A minibinder for sporulation initiation phosphotransferase B

The target is sporulation initiation phosphotransferase B from Fervidibacillus, or possibly one domain of it. Its binding site spans a set of strands and an adjoining helical surface, where aromatic and other nonpolar side chains lie among charged ones. The binder is a helical protein of 71 residues.

Target sequence: MKNWEPIELLRHVRHEWLNKLQLIQSYLSVGNEKRALEIIDETIFECKQEANLSNLPFRKLSTFLLTYPFQTYPILLKYEVNGDGTADGTLDEKLFSWFQQFLKNMNEVVSIGEENELYIMMEVMNKQIRIFIHFTGLIRDSKRIEFFLKQTEDFFTIENVQFNHETLQFSLVV

Starting binder sequence: DFILRRALFFIRYSSFRAARKGPTKEEREVFEKVANMDEEELREFLKNYSTDDPRLRKFIRSLALILRSES

Predicted starting complex, target first:
């Protein structure tokens, strides 16, 4: 994980807020209130998911996912955190290590010229975690991902794997 | 219901993405329609829907795959 200085993080957060507020202001200035409201709705939803993620007992994992967008990667990350948020915090290191390697592998095998999006849905309830993953884009090296998913079975139960060159989908049972 | 929640999550972000790019008339109609469907309605819609729009075709394929995410 990159070691972030606090001032670096504050700059990234400020920059993201300025970009969103300037976009909203731009649509309002041309009378497009509908698009301004759509951006506001998206921003509110994303802030709620960031809060839910931050409240999990996963300091390393949460920091990694929250700061991922501050670096320039070919994959756009979207996530949702559902449930009561009760989880076994001792899983933090294991989940963090897995996600760090997963995203490293994915970012190295996708086509940079495509819209690569990774959707992560964490279902965290009653100290149990299920993580649903859906990728859409273009994968240039499917065999590398096959090997990684095979290795994942040493760490977690992996279910319902489906993928081709344009999609990858599976669940982790933790 | 985790499957419907996953589908709605994907629909929401797909709609955000389309809004940023300027959605086609067909895209607007599809996103408005599916956002109000339950799981059974989504499965029936996907079974019968066909489109030549590449962005919608990709969306339809992903949504169908998400609806098959649990056995």
């Amino acid at each position: 994980m990159k070691n972030w200085e606090p001032i670096e993080l504050l700059r990234h957060v400020r920059h993201e807020w300025l970009n969103k507020l300037q976009l909203i202001q731009s649509y309002l200035s041309v009378g497009n209130e509908k698009r301004a409201l759509e951006i506001i709705d998206e921003t509110i939803f994303e802030c709620k998911q960031e809060a839910n993620l931050s409240n999990l007992p996963f300091r390393k994992l949460s920091t990694f996912l929250l700061t991922y967008p501050f670096q320039t990667y070919p994959i756009l990350l979207k996530y949702e955190v559902n449930g009561d948020g009760t989880a076994d915090g001792t899983l933090d290191e294991k989940l963090f290590s897995w996600f760090q390697q997963f995203l490293k592998n994915m970012n190295e095998v996708v086509s940079i010229g495509e819209e690569n999006e990774l959707y992560i849905m964490m279902e965290v309830m009653n100290k149990q975690i299920r993580i649903f993953i859906h990728f859409t884009g273009l994968i240039r090296d499917s065999k590398r991902i096959e090997f990684f998913l095979k290795q994942t079975e040493d760490f977690f139960t992996i279910e319902n794997v489906q993928f081709n060159h344009e999609t990858l989908q599976f669940s982790l049972v933790v | 219901d985790f499957i419907l929640r996953r589908a709605l999550f994907f629909i929401r972000y797909s709609s955000f993405r389309a809004a940023r790019k300027g959605p086609t008339k067909e895209e607007r109609e599809v996103f408005e329609k599916v956002a109000n469907m339950d799981e059974e309605e989504l499965r029936e819609f996907l079974k019968n829907y066909s489109t030549d729009d590449p962005r919608l075709r990709k969306f339809i394929r992903s949504l169908a795959l998400i609806l098959r995410s649990e056995s």

All structures and all gains or losses in binding described here are computed predictions, untested by experiment. Each variant makes replacements in the working design, the best binder found up to that point.

1. A19L+S62G alters binder helices 1 and 4. Ala19 has a backbone hydrogen bond with target Arg35, and Ser62 hydrogen-bonds to target His134. Predicted affinity falls sharply. Leu19 rests against target Arg35, Glu38 and Ile39, while Gly62 makes no lasting contact and binder Ser69 loses its contacts. The missing bond to His134 and glycine's flexibility may loosen helix 4, though the leucine could also contribute.

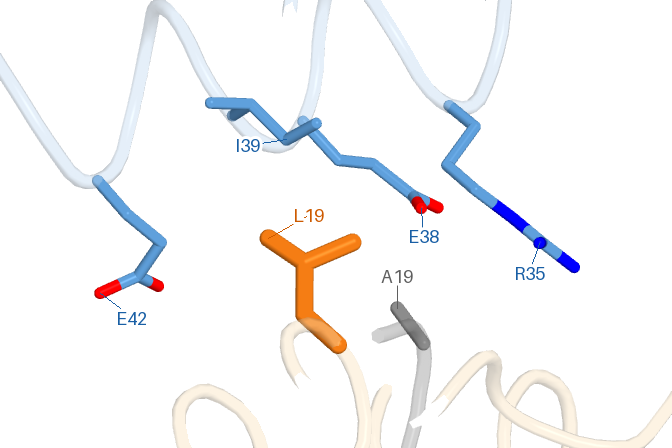
A19L beside target Arg35, Glu38 and Ile39, with the old side chain gray, the new one orange and target residues blue. Dashes in these pictures mark polar contacts in a single prediction; a bond that most other predictions lack is treated as absent in the text.

2. R12I+F16L+R17E+A19L changes helix 1. Arg12, Phe16 and Ala19 meet target Phe45, Glu42 and Arg35, respectively, and Arg17 forms a salt bridge with target Glu117. The predicted effect is strongly negative. No reliable binding position emerges; repulsion between the new Glu17 and target Glu117 is one plausible cause.

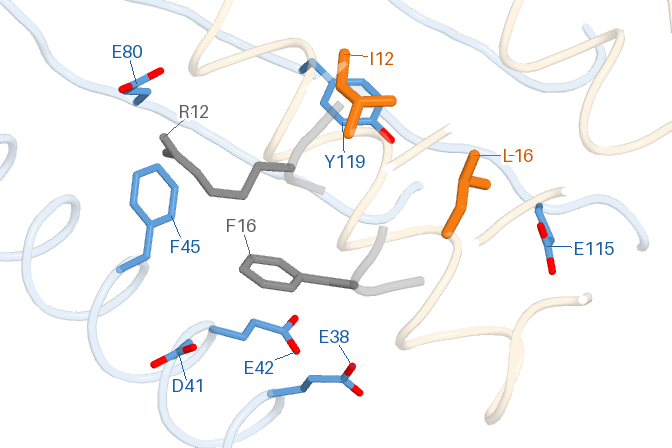
F16L and R12I, overlaid on the working design, near target Glu42 and Phe45.

3. In R6D+L65K, the outgoing Arg6 lies against target Met121 and Phe132 and pairs with Glu123, while Leu65 contacts target Gln162 and Gln169. Predicted affinity falls steeply, and the binder's placement becomes uncertain. Aspartate may clash electrostatically with Glu123, and lysine may pack less well than leucine.

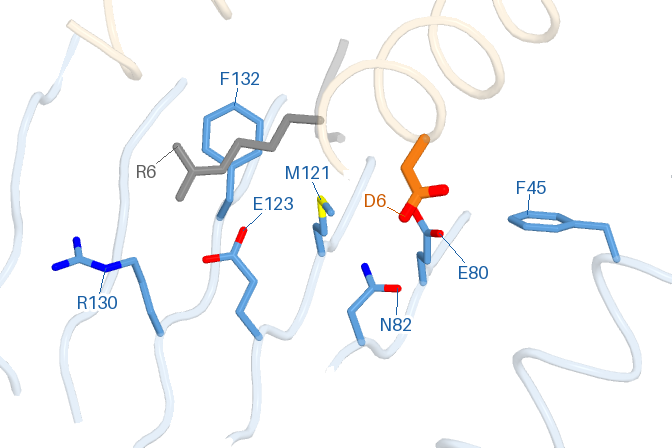
R6D, overlaid on the working design, near target Met121, Glu123 and Phe132.

4. R6E+F9L+F10L+E32W replaces the same arginine and two rings. Phe9 touches target Phe45, Tyr79 and Tyr119, among others, and Phe10 touches target Tyr119 and His134; Glu32 only grazes target Lys34. The predicted effect is large and negative. Without a dependable model of the complex, both an acid near target Glu123 and reduced aromatic packing remain possible explanations.

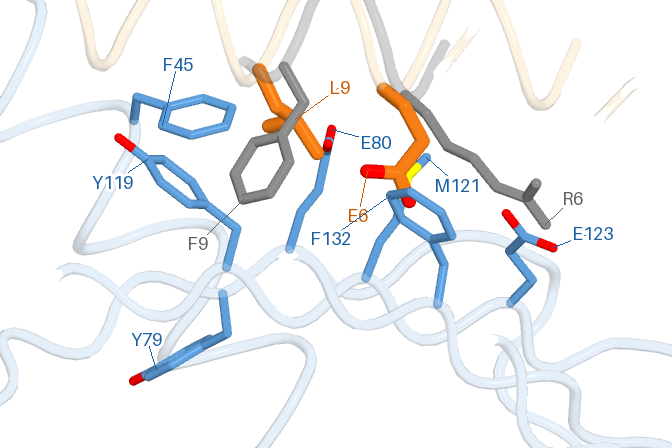
R6E and F9L, overlaid on the working design, near target Tyr79, Tyr119 and Glu123.

5. R6A+R17K exchanges two arginines. Arg6 pairs with target Glu123 but also sits near the like-charged Arg130; Arg17 pairs with target Glu117 and hydrogen-bonds to Tyr119. Predicted affinity rises, and this becomes the working design. Ala6 still touches target Met121 and Phe132, Lys17 forms salt bridges with target Glu115 and Glu117, and binder Phe2 gains packing against target Met121, Arg130 and Phe132. Alanine probably relieves repulsion and crowding, but its contribution cannot be separated from lysine's.

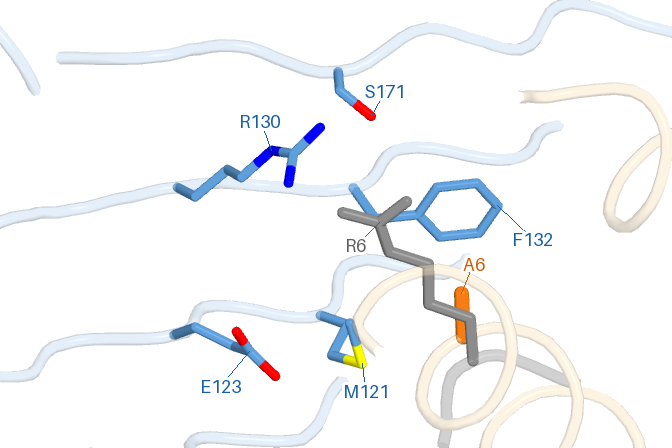
R6A beside target Met121, Glu123, Arg130 and Phe132.

6. R5Q+F16N+R28Y+R68Q involves Arg5 and Arg28, which form salt bridges with target Glu123 and Glu38, respectively. Phe16 lies against target Asp41, Glu42 and Phe45, and Arg68 brushes target Gln162. A large fall in predicted affinity follows, with no well-defined complex. Losing both bridges and a broad ring could weaken the hold on strands and helix alike.

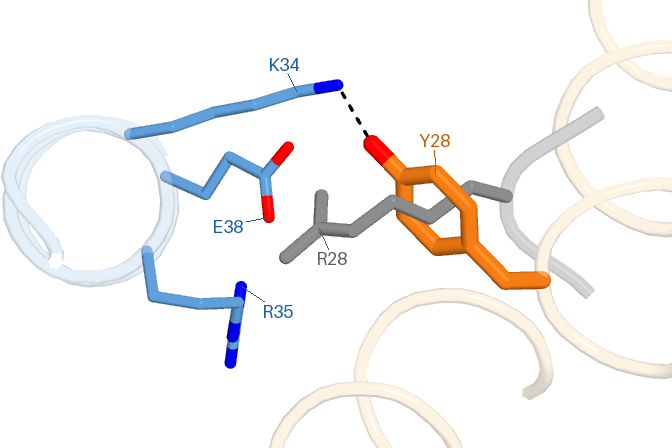
R28Y beside target Lys34, Arg35 and Glu38.

7. F9L+F10M+R12L+F16T runs along helix 1, where Phe9 and Phe10 share target Tyr119, and Arg12 and Phe16 share target Phe45. The predicted effect is strongly negative. The binder cannot be placed reliably, perhaps because smaller or more flexible side chains fail to reproduce the flat surfaces of the three rings.

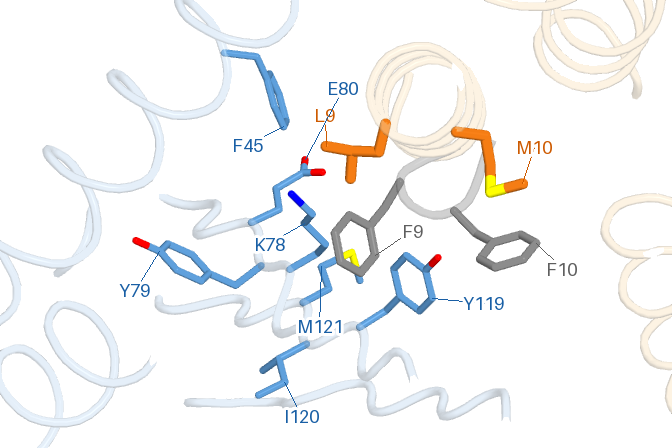
F9L and F10M, overlaid on the working design, near target Tyr79, Tyr119 and Met121.

8. S14Q+S62H replaces Ser14, which has no consistent partner, and Ser62, which hydrogen-bonds to target His134. Predicted affinity is essentially unchanged, so neither replacement is kept. Gln14 hydrogen-bonds to target Tyr119, while His62 bonds to target His134 and Thr136 and touches Thr167. The contacts do not explain why these additions bring no gain.

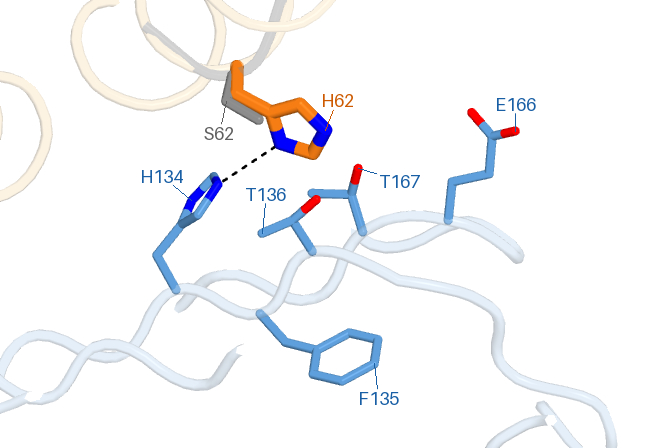
S62H beside target His134, Thr136 and Thr167.

9. R12K+F16H concerns two binder residues resting on target Phe45, with Phe16 also reaching Asp41 and Glu42. Predicted affinity falls. Both new side chains still meet Phe45, and His16 keeps Glu42 but loses Asp41. A smaller, more polar ring and the absence of arginine's flat tip may cover this patch less well.

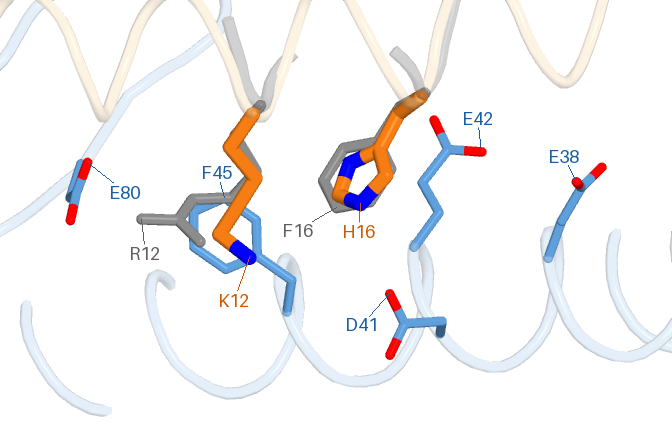
F16H and R12K beside target Asp41, Glu42 and Phe45.

10. F2V+Y13L+R20L+S62F spans the interface. Phe2 covers the patch around target Met121 and Phe132, Tyr13 meets target Phe45, Lys78 and Tyr119, Arg20 pairs with target Glu42, and Ser62 bonds to target His134. Predicted affinity falls greatly, leaving no trustworthy arrangement. Reduced packing and the lost polar partnerships may both contribute.

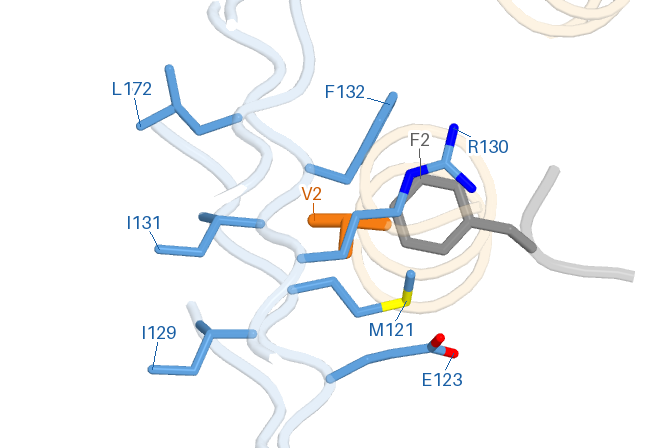
F2V, overlaid on the working design, near target Met121, Arg130 and Phe132.

11. In F2W+K58R, Phe2 starts against target Met121, Glu123, Arg130 and Phe132, whereas Lys58 scarcely reaches target Thr136. The predicted effect is negative. Trp2 keeps its predecessor's partners and adds target Ile131, and Arg58 stays peripheral. The contacts offer no clear cause, although the larger ring may fit less comfortably.

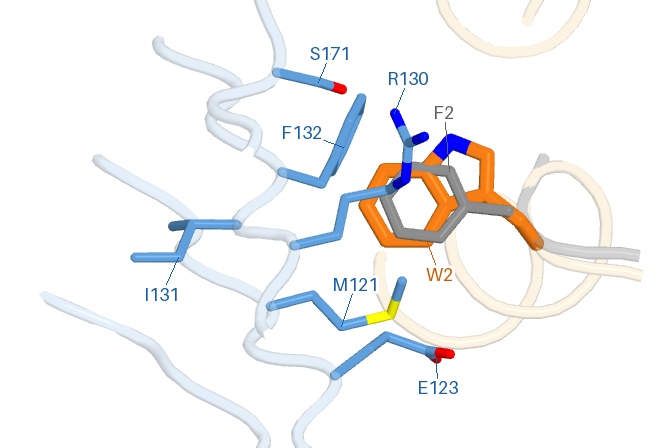
F2W beside target Met121, Arg130, Ile131 and Phe132.

12. F16W+L65F enlarges Phe16, which lies on target Asp41, Glu42 and Phe45, and Leu65, which lies on target Gln162, Thr167 and Gln169. The predicted effect is roughly neutral, and the working design stands. Phe65 adds target Phe163, while Trp16 loses target Asp41. Gains and losses may cancel, or both positions may simply tolerate bulk.

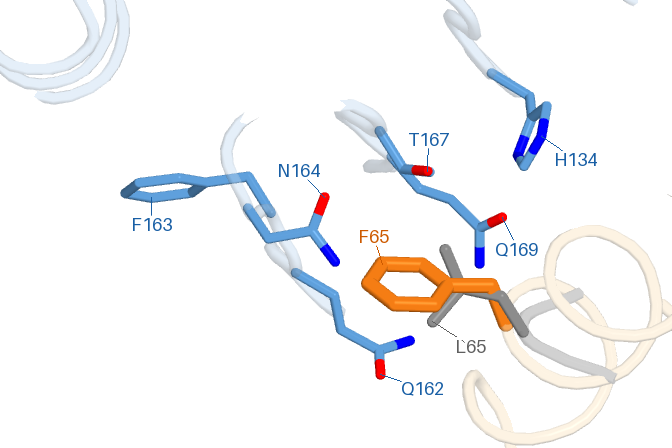
L65F beside target Gln162, Phe163, Thr167 and Gln169.

13. F2W+K17R replaces Phe2 on the patch around target Met121 and Phe132, and Lys17, which pairs with target Glu115 and Glu117. Predicted affinity falls. Arg17 keeps both bridges, but Trp2 here touches only target Arg130 and Phe132. Since variant 11 also carries tryptophan, that ring is the likelier cause, though it is never tested alone.

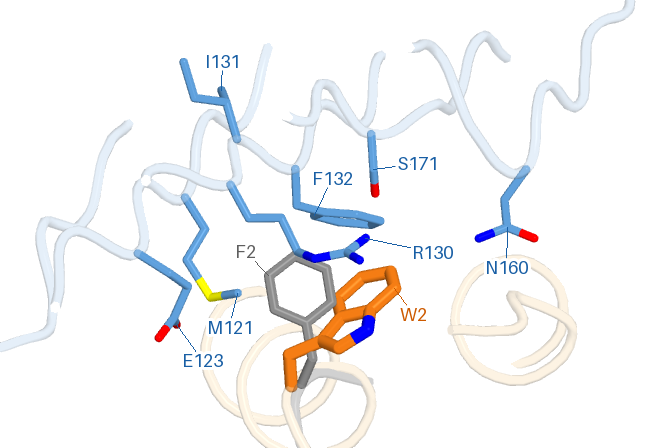
F2W beside target Met121, Glu123, Arg130 and Phe132.

14. Y13M+A35M+S62H+L65I alters three helices. Tyr13 contacts target Phe45, Lys78 and Tyr119 and hydrogen-bonds to the Tyr79 backbone; Ala35 has no regular partner. Ser62 bonds to target His134, and Leu65 meets target Gln162, Thr167 and Gln169. The predicted effect is positive, and all four replacements enter the working design. Met13 preserves the packing without the hydrogen bond, and Met35 stays unengaged. His62 retains the bond to His134 and packs against it, Thr136 and Thr167, while Ile65 also reaches His134. Closer packing there may help, but His62 brings no net gain in variant 8, so no single replacement earns the credit.

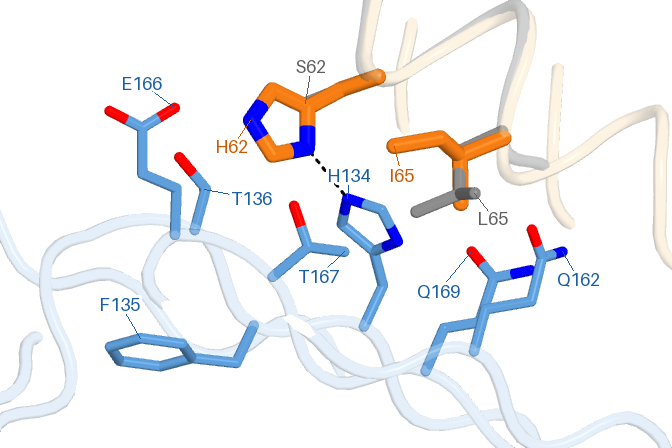
L65I and S62H beside target His134, Thr136, Gln162 and Thr167.

15. A6E+R28K+E32N+H62F replaces Ala6 on target Met121 and Phe132, Arg28 paired with target Glu38, the unengaged Glu32, and His62 bonded to target His134. Predicted affinity falls sharply, and no convincing complex results. Glu6 may repel target Glu123, as suspected in variant 4, and the Phe62 ring cannot supply histidine's hydrogen bond.

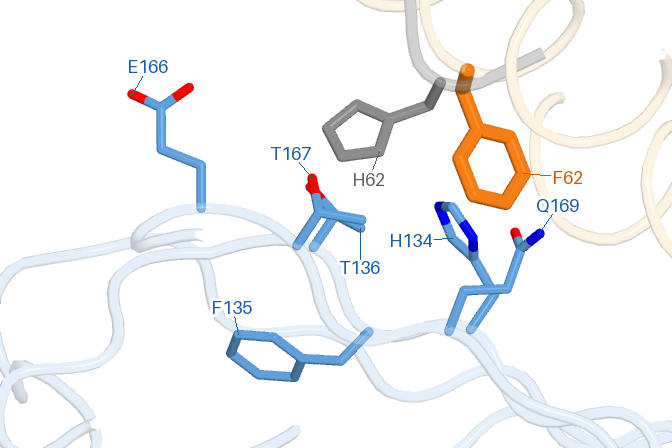
H62F, overlaid on the working design, near target His134, Thr136 and Thr167.

The best design is variant 14, which carries R6A+Y13M+R17K+A35M+S62H+L65I relative to the start. Its predicted affinity is far higher than the starting binder's, and its interface is modelled with confidence.

Final binder sequence: DFILRAALFFIRMSSFKAARKGPTKEEREVFEKVMNMDEEELREFLKNYSTDDPRLRKFIRHLAIILRSES

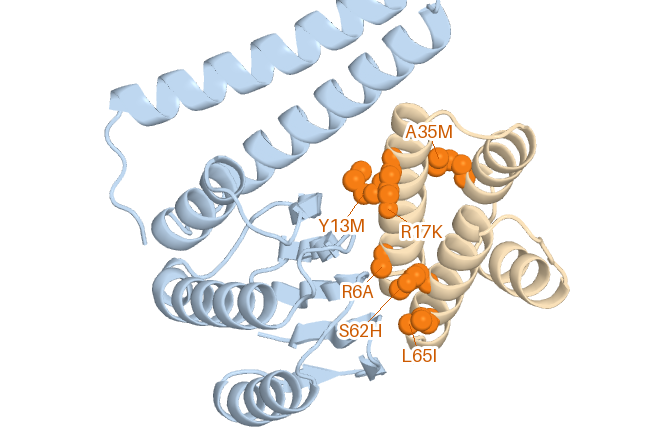
The final complex, with the target pale blue, the binder pale orange and side chains that differ from the start as orange spheres.

Against this target, the predictions favor a binder whose helix 1 presents a broad nonpolar face. Phe2 and a small Ala6 cover target Met121 and Phe132, Phe9 and Phe10 meet target Tyr119, and Met13 and a large aromatic residue at 16 join Arg12 on target Phe45. Positive side chains at binder positions 5, 17, 20, 21, 28 and 61 pair with the surrounding target glutamates. On helix 4, the predictions favor a hydrogen-bonding residue at 62 and nonpolar residues at 65 and 66, around target His134. They disfavor variants with acids at 6 or 17, tryptophan at 2, glycine or phenylalanine at 62, or smaller substitutes for the interface phenylalanines, although each of these preferences is inferred from combined replacements.